Predicted effects of sequence swaps in a minibinder against ubiquitin-conjugating enzyme E2 A

The target is ubiquitin-conjugating enzyme E2 A, a member of the enzyme family that passes ubiquitin toward substrate proteins. The binder is a 63-residue minibinder built around two helices. All structures and binding changes described here are computed by a model; none has been measured.

Target sequence: MLNTKVWNIIFFIIDKYIFLNLSFLTTGTFKLTIEFTEEYPNKPPTVRFISKMFHPNVYADGSICLDILQNRWSPTYDVSSILTSIQSLLDEPNPNSPANSQAAQLYQENKREYEKRVSAIVEQSWRDC
Starting design: DSKYPKLSKQQVKHLRSKKAEGKENIAEIKRIMAKSKMKKLYQQILNAAQGQLKTIEAVLASQ

Here is the predicted structure of the unmutated complex.
Amino acid sequence: MLNTKVWNIIFFIIDKYIFLNLSFLTTGTFKLTIEFTEEYPNKPPTVRFISKMFHPNVYADGSICLDILQNRWSPTYDVSSILTSIQSLLDEPNPNSPANSQAAQLYQENKREYEKRVSAIVEQSWRDC
Amino acid sequence: DSKYPKLSKQQVKHLRSKKAEGKENIAEIKRIMAKSKMKKLYQQILNAAQGQLKTIEAVLASQ
């Protein structure tokens, strides 16, 4: 088992969602953890949002429905490629991997309400420490 | 879009705090890496942290 102290440091580093939200019409600061096990890089690390999220591919517990973190993992992927893939997913939800049915439905059927809900989450993110 | 959106005064203030936090995080990663047997992993984490700091600096410079 990798030292759990590693993921705490990653938590403070991982605010690339600020950049995605700046590009996606809103700004926010979101915290996530990356937990590496002894099987890394043969198996993917566990990635989880700590901040409250509202996104079609993010579960209520903060885990992420993303193929490279599951069945499409490759030992050649590094931390930067993982973060980049997450940024891309946040910008462009995948309709084939719904993890939050309400967010997925709004994204497809009522983009205005979807963006309103995302904006509220973004505002909340600035208050999280 | 334009490279970076315009931020509110409060968002800029918050992002400056994140810049300072990012610098402290990089220093801490370097300290841990110096004592760790997992230097390759911590180098990847350091690279990511430095990239994030550069992004924060670029966003702030655009305001």

In its modelled pose, the starting design lays both helices against the enzyme. On helix 1, binder residues Q11 and H14 pack on target W126, L15 on I18, E21 on F12 and I29 on I13, while K18 sits close to target K31, a residue of like charge. On helix 2, L41 packs against target F36 and Y40, and T55 against F19. Q44 is the most versatile contact: its side chain hydrogen-bonds to Y40 and to the backbone of V79, and it also packs on D78 and V79. Each mutant below is compared with the incumbent, the best design up to that point.

The first mutant combines H14F in helix 1 with A49T in helix 2, and it is predicted to impair binding. H14 packs on target W126 in the incumbent, whereas A49 has no steady contact. With both swaps in place, the model no longer settles on a trustworthy pose. Phenylalanine is aromatic and could in principle suit a tryptophan, so the contacts do not explain the loss. The starting design remains the incumbent.

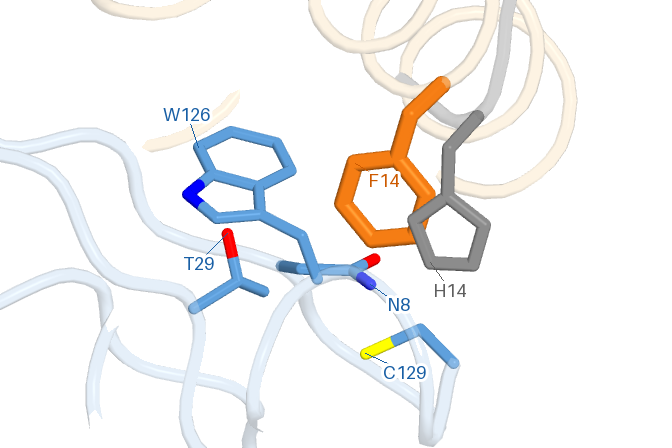
Close-up of H14F, with the old side chain in gray, the new one in orange and target residues N8, T29, W126 and C129 in blue. Each close-up shows one of several predicted models, with close polar atoms joined by dashes; a bond that most other predictions lack is treated as absent in the text.

The next mutant carries L7H, in the N-terminal loop, and I29K, in helix 1. Its modelled interface deteriorates greatly. L7 has no steady contact to lose, but I29 packs on target I13, and no reliable pose is found for the double mutant. A likely reason is that lysine brings a positive charge to a spot where two greasy side chains meet. The incumbent is unchanged.

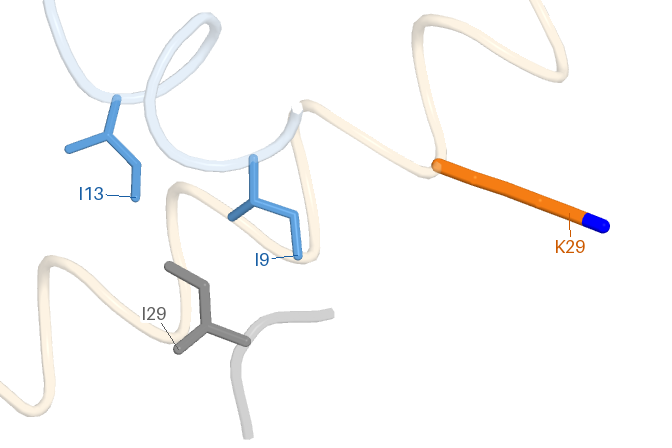
Close-up of I29K, laid onto the earlier design's pose, with target residues I9 and I13.

P5V in the loop and Q44W in helix 2 are tested together, and the pair is computed to be highly unfavorable. P5 only grazes target T27, while Q44 holds the hydrogen bonds to Y40 and the V79 backbone. The model cannot place the mutant with confidence. Tryptophan is bulkier and much less polar than glutamine, so it probably cannot stand in for those polar contacts. Neither swap is kept.

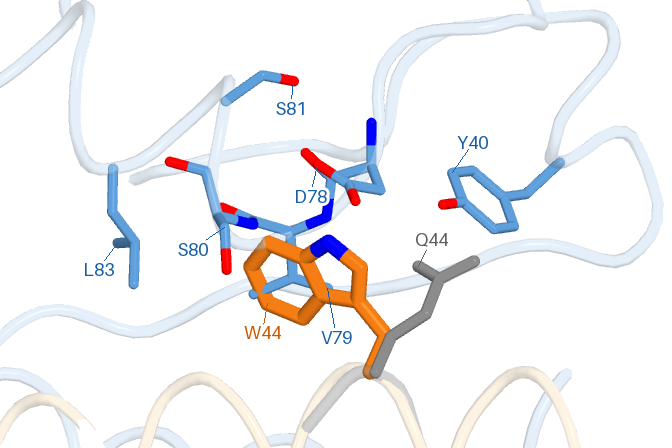
Close-up of Q44W, laid onto the earlier design's pose, with target residues Y40, D78, V79, S80, S81 and L83.

P5A in the loop and K18L in helix 1 make up the next mutant, which is predicted to improve binding. A5 touches T27 as lightly as P5 did. At position 18, the lysine near target K31 gives way to a leucine that lightly touches T29, and the pose shifts. Removing a positive charge from the neighborhood of another plausibly helps, though the two swaps are not separated. Both are carried forward in the new incumbent.

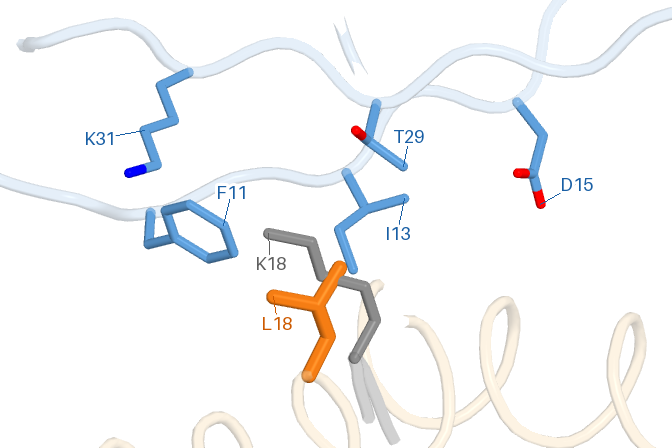
Close-up of K18L, with target residues F11, I13, D15, T29 and K31.

Q10R and I32E, both in helix 1, are added to that design, and the modelled interface improves again. Neither original residue has a steady contact. In the mutant, R10 brushes target W126 and E32 packs on W7, in a pose that differs from the previous one. The new contact with W7 may contribute, but the change of pose makes it hard to assign the gain to either swap. Both stay in the incumbent.

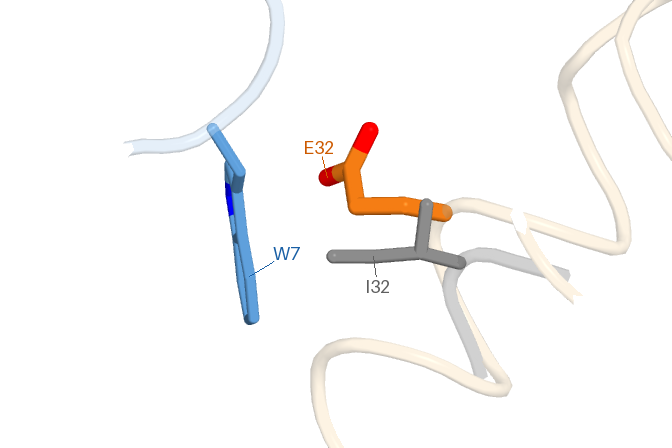
Close-up of I32E, with target residue W7.

The next mutant pairs Q11N with M33K, again in helix 1, and is computed to be favorable. N11 keeps the packing on target W126 that Q11 had, and position 33 has no steady contact before or after. The visible gain lies elsewhere: as the pose shifts, the backbone of A5 forms a hydrogen bond to T27. That bond may account for part of the improvement. N11 and K33 join the incumbent.

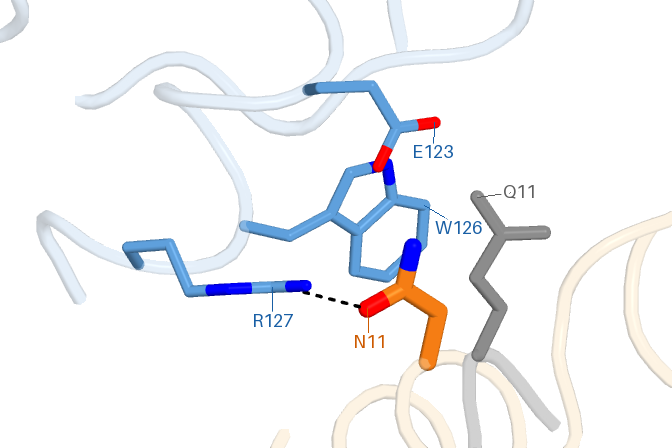
Close-up of Q11N, with target residues E123, W126 and R127.

L15I in helix 1 and Q52W in helix 2 are expected to hurt binding badly when combined. I15 packs on target W126 just as L15 does. Q52 packs on F11 and F12 in the incumbent; W52 keeps F12 and adds a hydrogen bond to its backbone, but loses F11. The A5 bond to T27 and the packing of A48 on V79 also disappear. Tryptophan's bulk may be disturbing its neighbors. The incumbent stands.

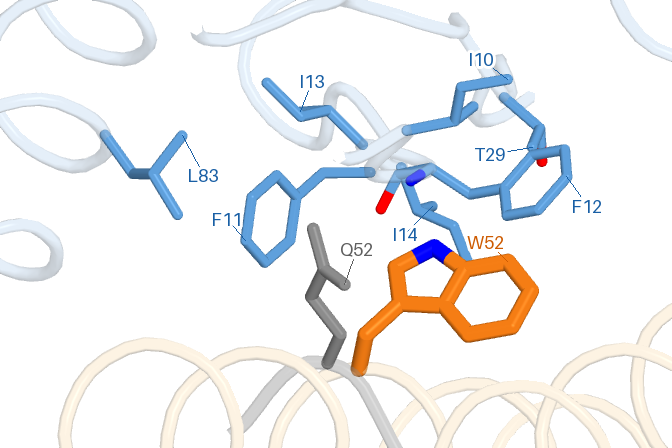
Close-up of Q52W, with target residues I10, F11, F12, I13, I14, T29 and L83.

T55W and I56N, near the end of helix 2, form a mutant whose modelled interface deteriorates greatly. Neither original residue has a steady contact in the incumbent. The new ones do reach the target: N56 hydrogen-bonds to D15 and W55 grazes the same residue. The pose is different, however, and the listed contacts do not explain why the result is so poor. Both swaps are dropped.

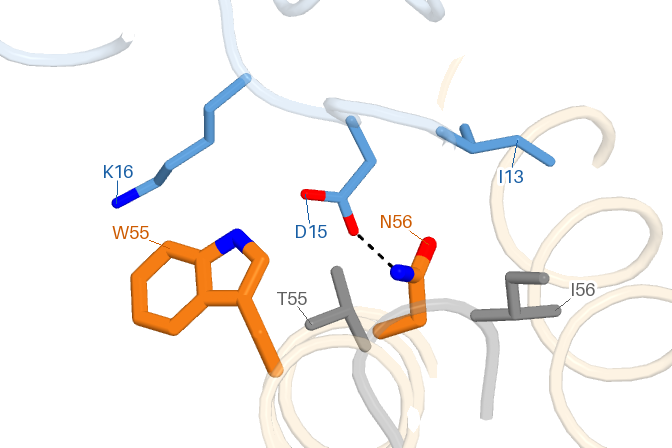
Close-up of I56N and T55W, with target residues I13, D15 and K16.

N11Q, which restores the starting residue in helix 1, is combined with Q52D in helix 2, and the pair is predicted to impair binding severely. Q11 still packs on target W126, but D52 loses F11 and F12 altogether. The pose shifts, and three further contacts vanish: A5 to T27, Q44 to Y40 and A48 to V79. A negative charge is probably a poor partner for two phenylalanines. The incumbent is retained.

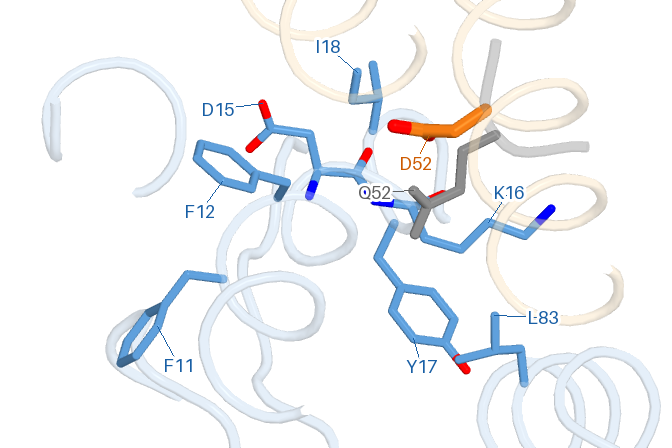
Close-up of Q52D, with target residues F11, F12, D15, K16, Y17, I18 and L83.

N11D and L18H, both in helix 1, are computed to be strongly unfavorable together. D11 loses the packing on target W126. H18, by contrast, gains: it keeps T29, adds a hydrogen bond to it and also packs on W126. The A5 bond to T27 is lost as the pose shifts. The charge on aspartate may explain its withdrawal from the tryptophan, and the extra contacts of H18 do not make up the deficit. Neither swap is adopted.

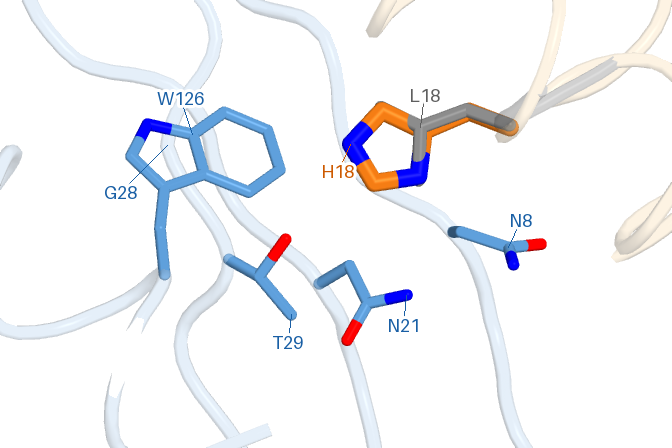
Close-up of L18H, the old binder laid onto the new pose, with target residues N8, N21, G28, T29 and W126.

Q52V and I56L, both in helix 2, are expected to hurt binding greatly. Position 56 has no steady contact with either side chain. V52, however, only grazes target I10 and F11, where Q52 packs on F11 and F12, and the A5 bond to T27 is gone. Valine is shorter than glutamine, which may leave it short of the phenylalanines. The incumbent holds.

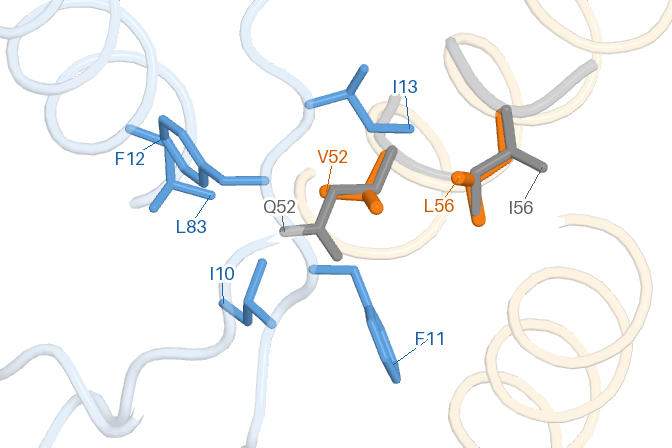
Close-up of Q52V and I56L, with target residues I10, F11, F12, I13 and L83.

K3D in the loop and E28Q in helix 1 give a mutant with a greatly weakened modelled interface. K3 merely grazes target L25, and D3 does not reach it; E28 and Q28 both lack steady contacts. The larger changes are indirect. A5 loses its bond to T27, L15 its packing on W126 and I45 its packing on F36, while H14 gains T29. Why such peripheral swaps shift the pose is not clear from the contacts. Both are discarded.

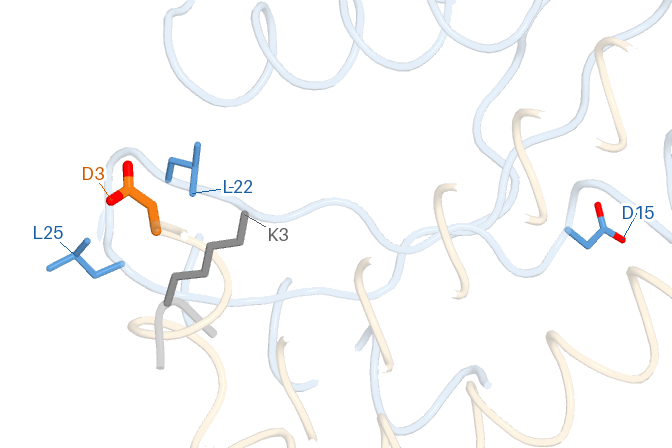
Close-up of K3D, with target residues D15, L22 and L25.

L41R and Q52K place two positive charges on helix 2, and the mutant is predicted to bind far less well. In the incumbent, L41 packs on target F36 and Y40, and Q52 on F11 and F12. No dependable pose emerges for the mutant. Charged side chains are probably unwelcome against these aromatic surfaces, although the pairing leaves open which swap does more harm. The incumbent is unaltered.

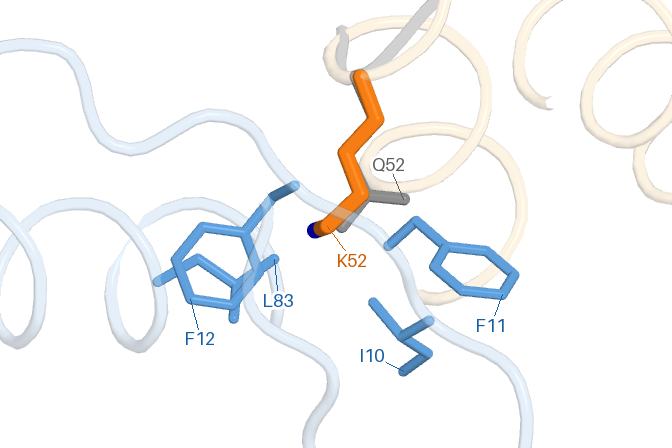
Close-up of Q52K, laid onto the earlier design's pose, with target residues I10, F11, F12 and L83.

A5W in the loop and A48F in helix 2 are computed to be highly unfavorable as a pair. A5 packs on target T26 and bonds to T27 through its backbone, while A48 packs on V79. The model gives no convincing placement once both alanines are replaced. Each swap puts a large ring where a very small side chain sat, and there may be no room for it. Neither is carried on.

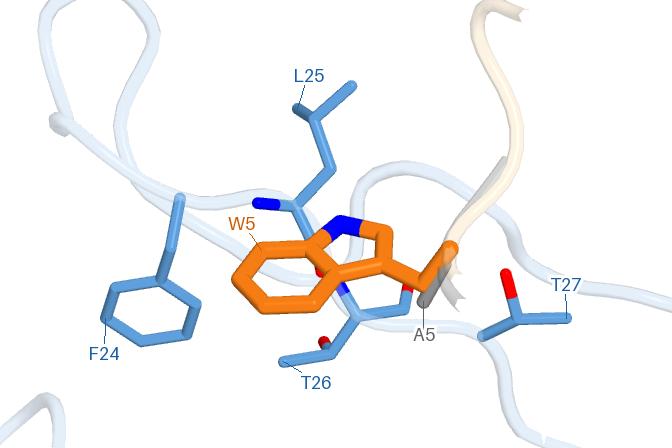
Close-up of A5W, laid onto the earlier design's pose, with target residues F24, L25, T26 and T27.

R10D and L15I, both in helix 1, are expected to hurt binding. R10 packs on target R127 despite their like charges; D10, whose charge is opposite, makes no steady contact. I15 still packs on W126, but L18 loses T29 as the pose shifts. The loss of these contacts may explain the result, and opposite charge alone evidently does not secure a contact here. The incumbent remains in place.

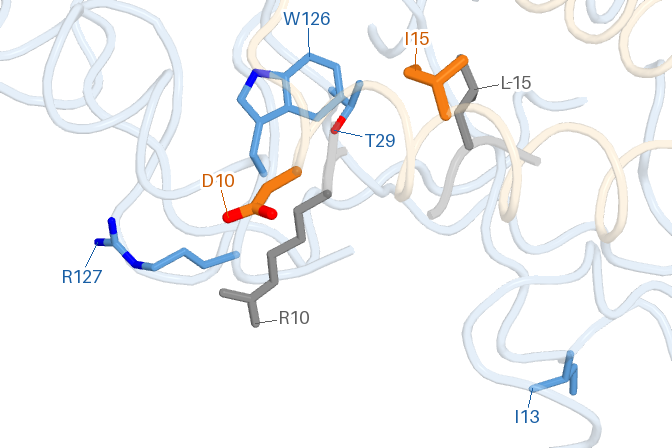
Close-up of L15I and R10D, with target residues I13, T29, W126 and R127.

N11I and E32P, also in helix 1, produce a severe deterioration in the modelled interface. I11 still packs on target W126, but P32 abandons W7. With the shift in pose, L7 and L15 lose W126 and A5 loses its bond to T27; a new hydrogen bond from H14 to T29 is the only gain. The result probably reflects this broad loss of contact. Both swaps are rejected.

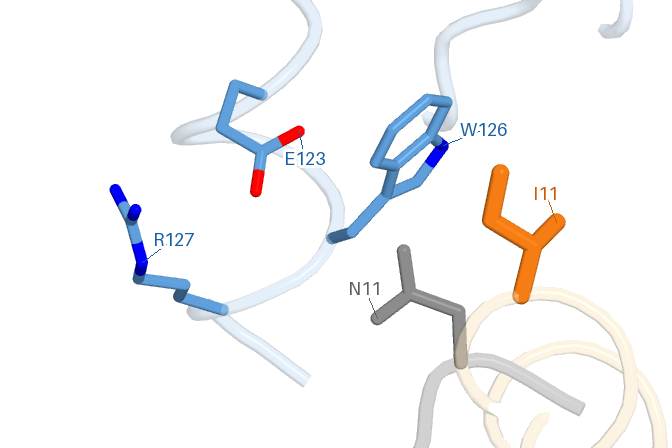
Close-up of N11I, with target residues E123, W126 and R127.

L18E in helix 1 and Q44A in helix 2 are predicted to impair binding severely when joined. L18 packs on target T29, and Q44 supplies its bonds to Y40 and the V79 backbone along with packing on D78 and V79. The model finds no reliable pose for the mutant. Alanine's short, nonpolar side chain cannot make the hydrogen bonds of glutamine, which is a likely part of the cause. The incumbent stays as it was.

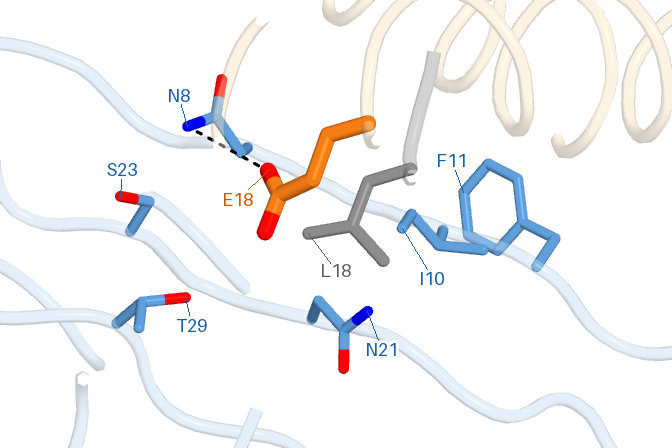
Close-up of L18E, with target residues N8, I10, F11, N21, S23 and T29.

The best design overall is therefore the incumbent that carries P5A, Q10R, Q11N, K18L, I32E and M33K. It is computed to be far more favorable than the starting design, with a confidently modelled interface.

Final design: DSKYAKLSKRNVKHLRSLKAEGKENIAEIKREKAKSKMKKLYQQILNAAQGQLKTIEAVLASQ

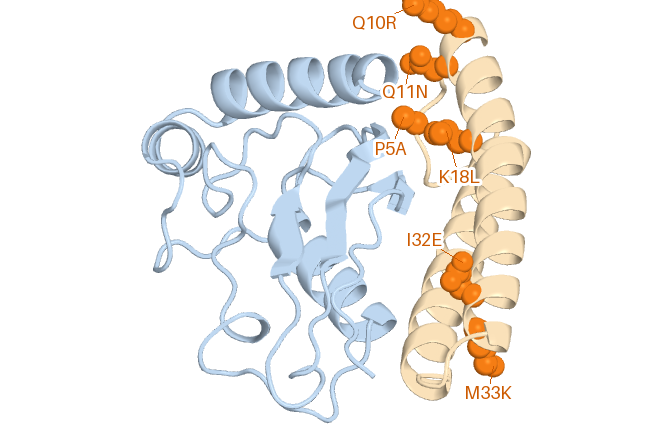
The whole final complex, with the target in pale blue, the binder in pale orange and the side chains that differ from the start as orange spheres.

Taken together, the predictions favor a binder that covers several aromatic patches on this target. Around W126, they favor L7, N11, H14 and L15 packing together, with R10 alongside on R127. Asparagine is the favored residue at position 11, while glutamine, aspartate and isoleucine all appear in weaker designs, always beside a second swap. At position 18, next to T29, an uncharged, greasy leucine is favored over lysine, histidine or glutamate. Near T26 and T27, a small alanine at position 5 is favored, and its backbone bond to T27 is missing from many of the weaker models.

On helix 2, Q44 looks best left as glutamine, able to bond with Y40 and the V79 backbone. Q52 also appears hard to replace beside F11 and F12: tryptophan, aspartate, valine and lysine all accompany large predicted losses, though never alone. A greasy L41 suits F36 and Y40, a small A48 suits V79, and E32 and I29 both pack on W7. The predictions advise against charge at positions 41 and 52, bulk at positions 5 and 48, and the tested swaps at positions 55 and 56. Because every mutant changes two residues, these preferences remain tentative until each swap is tested alone.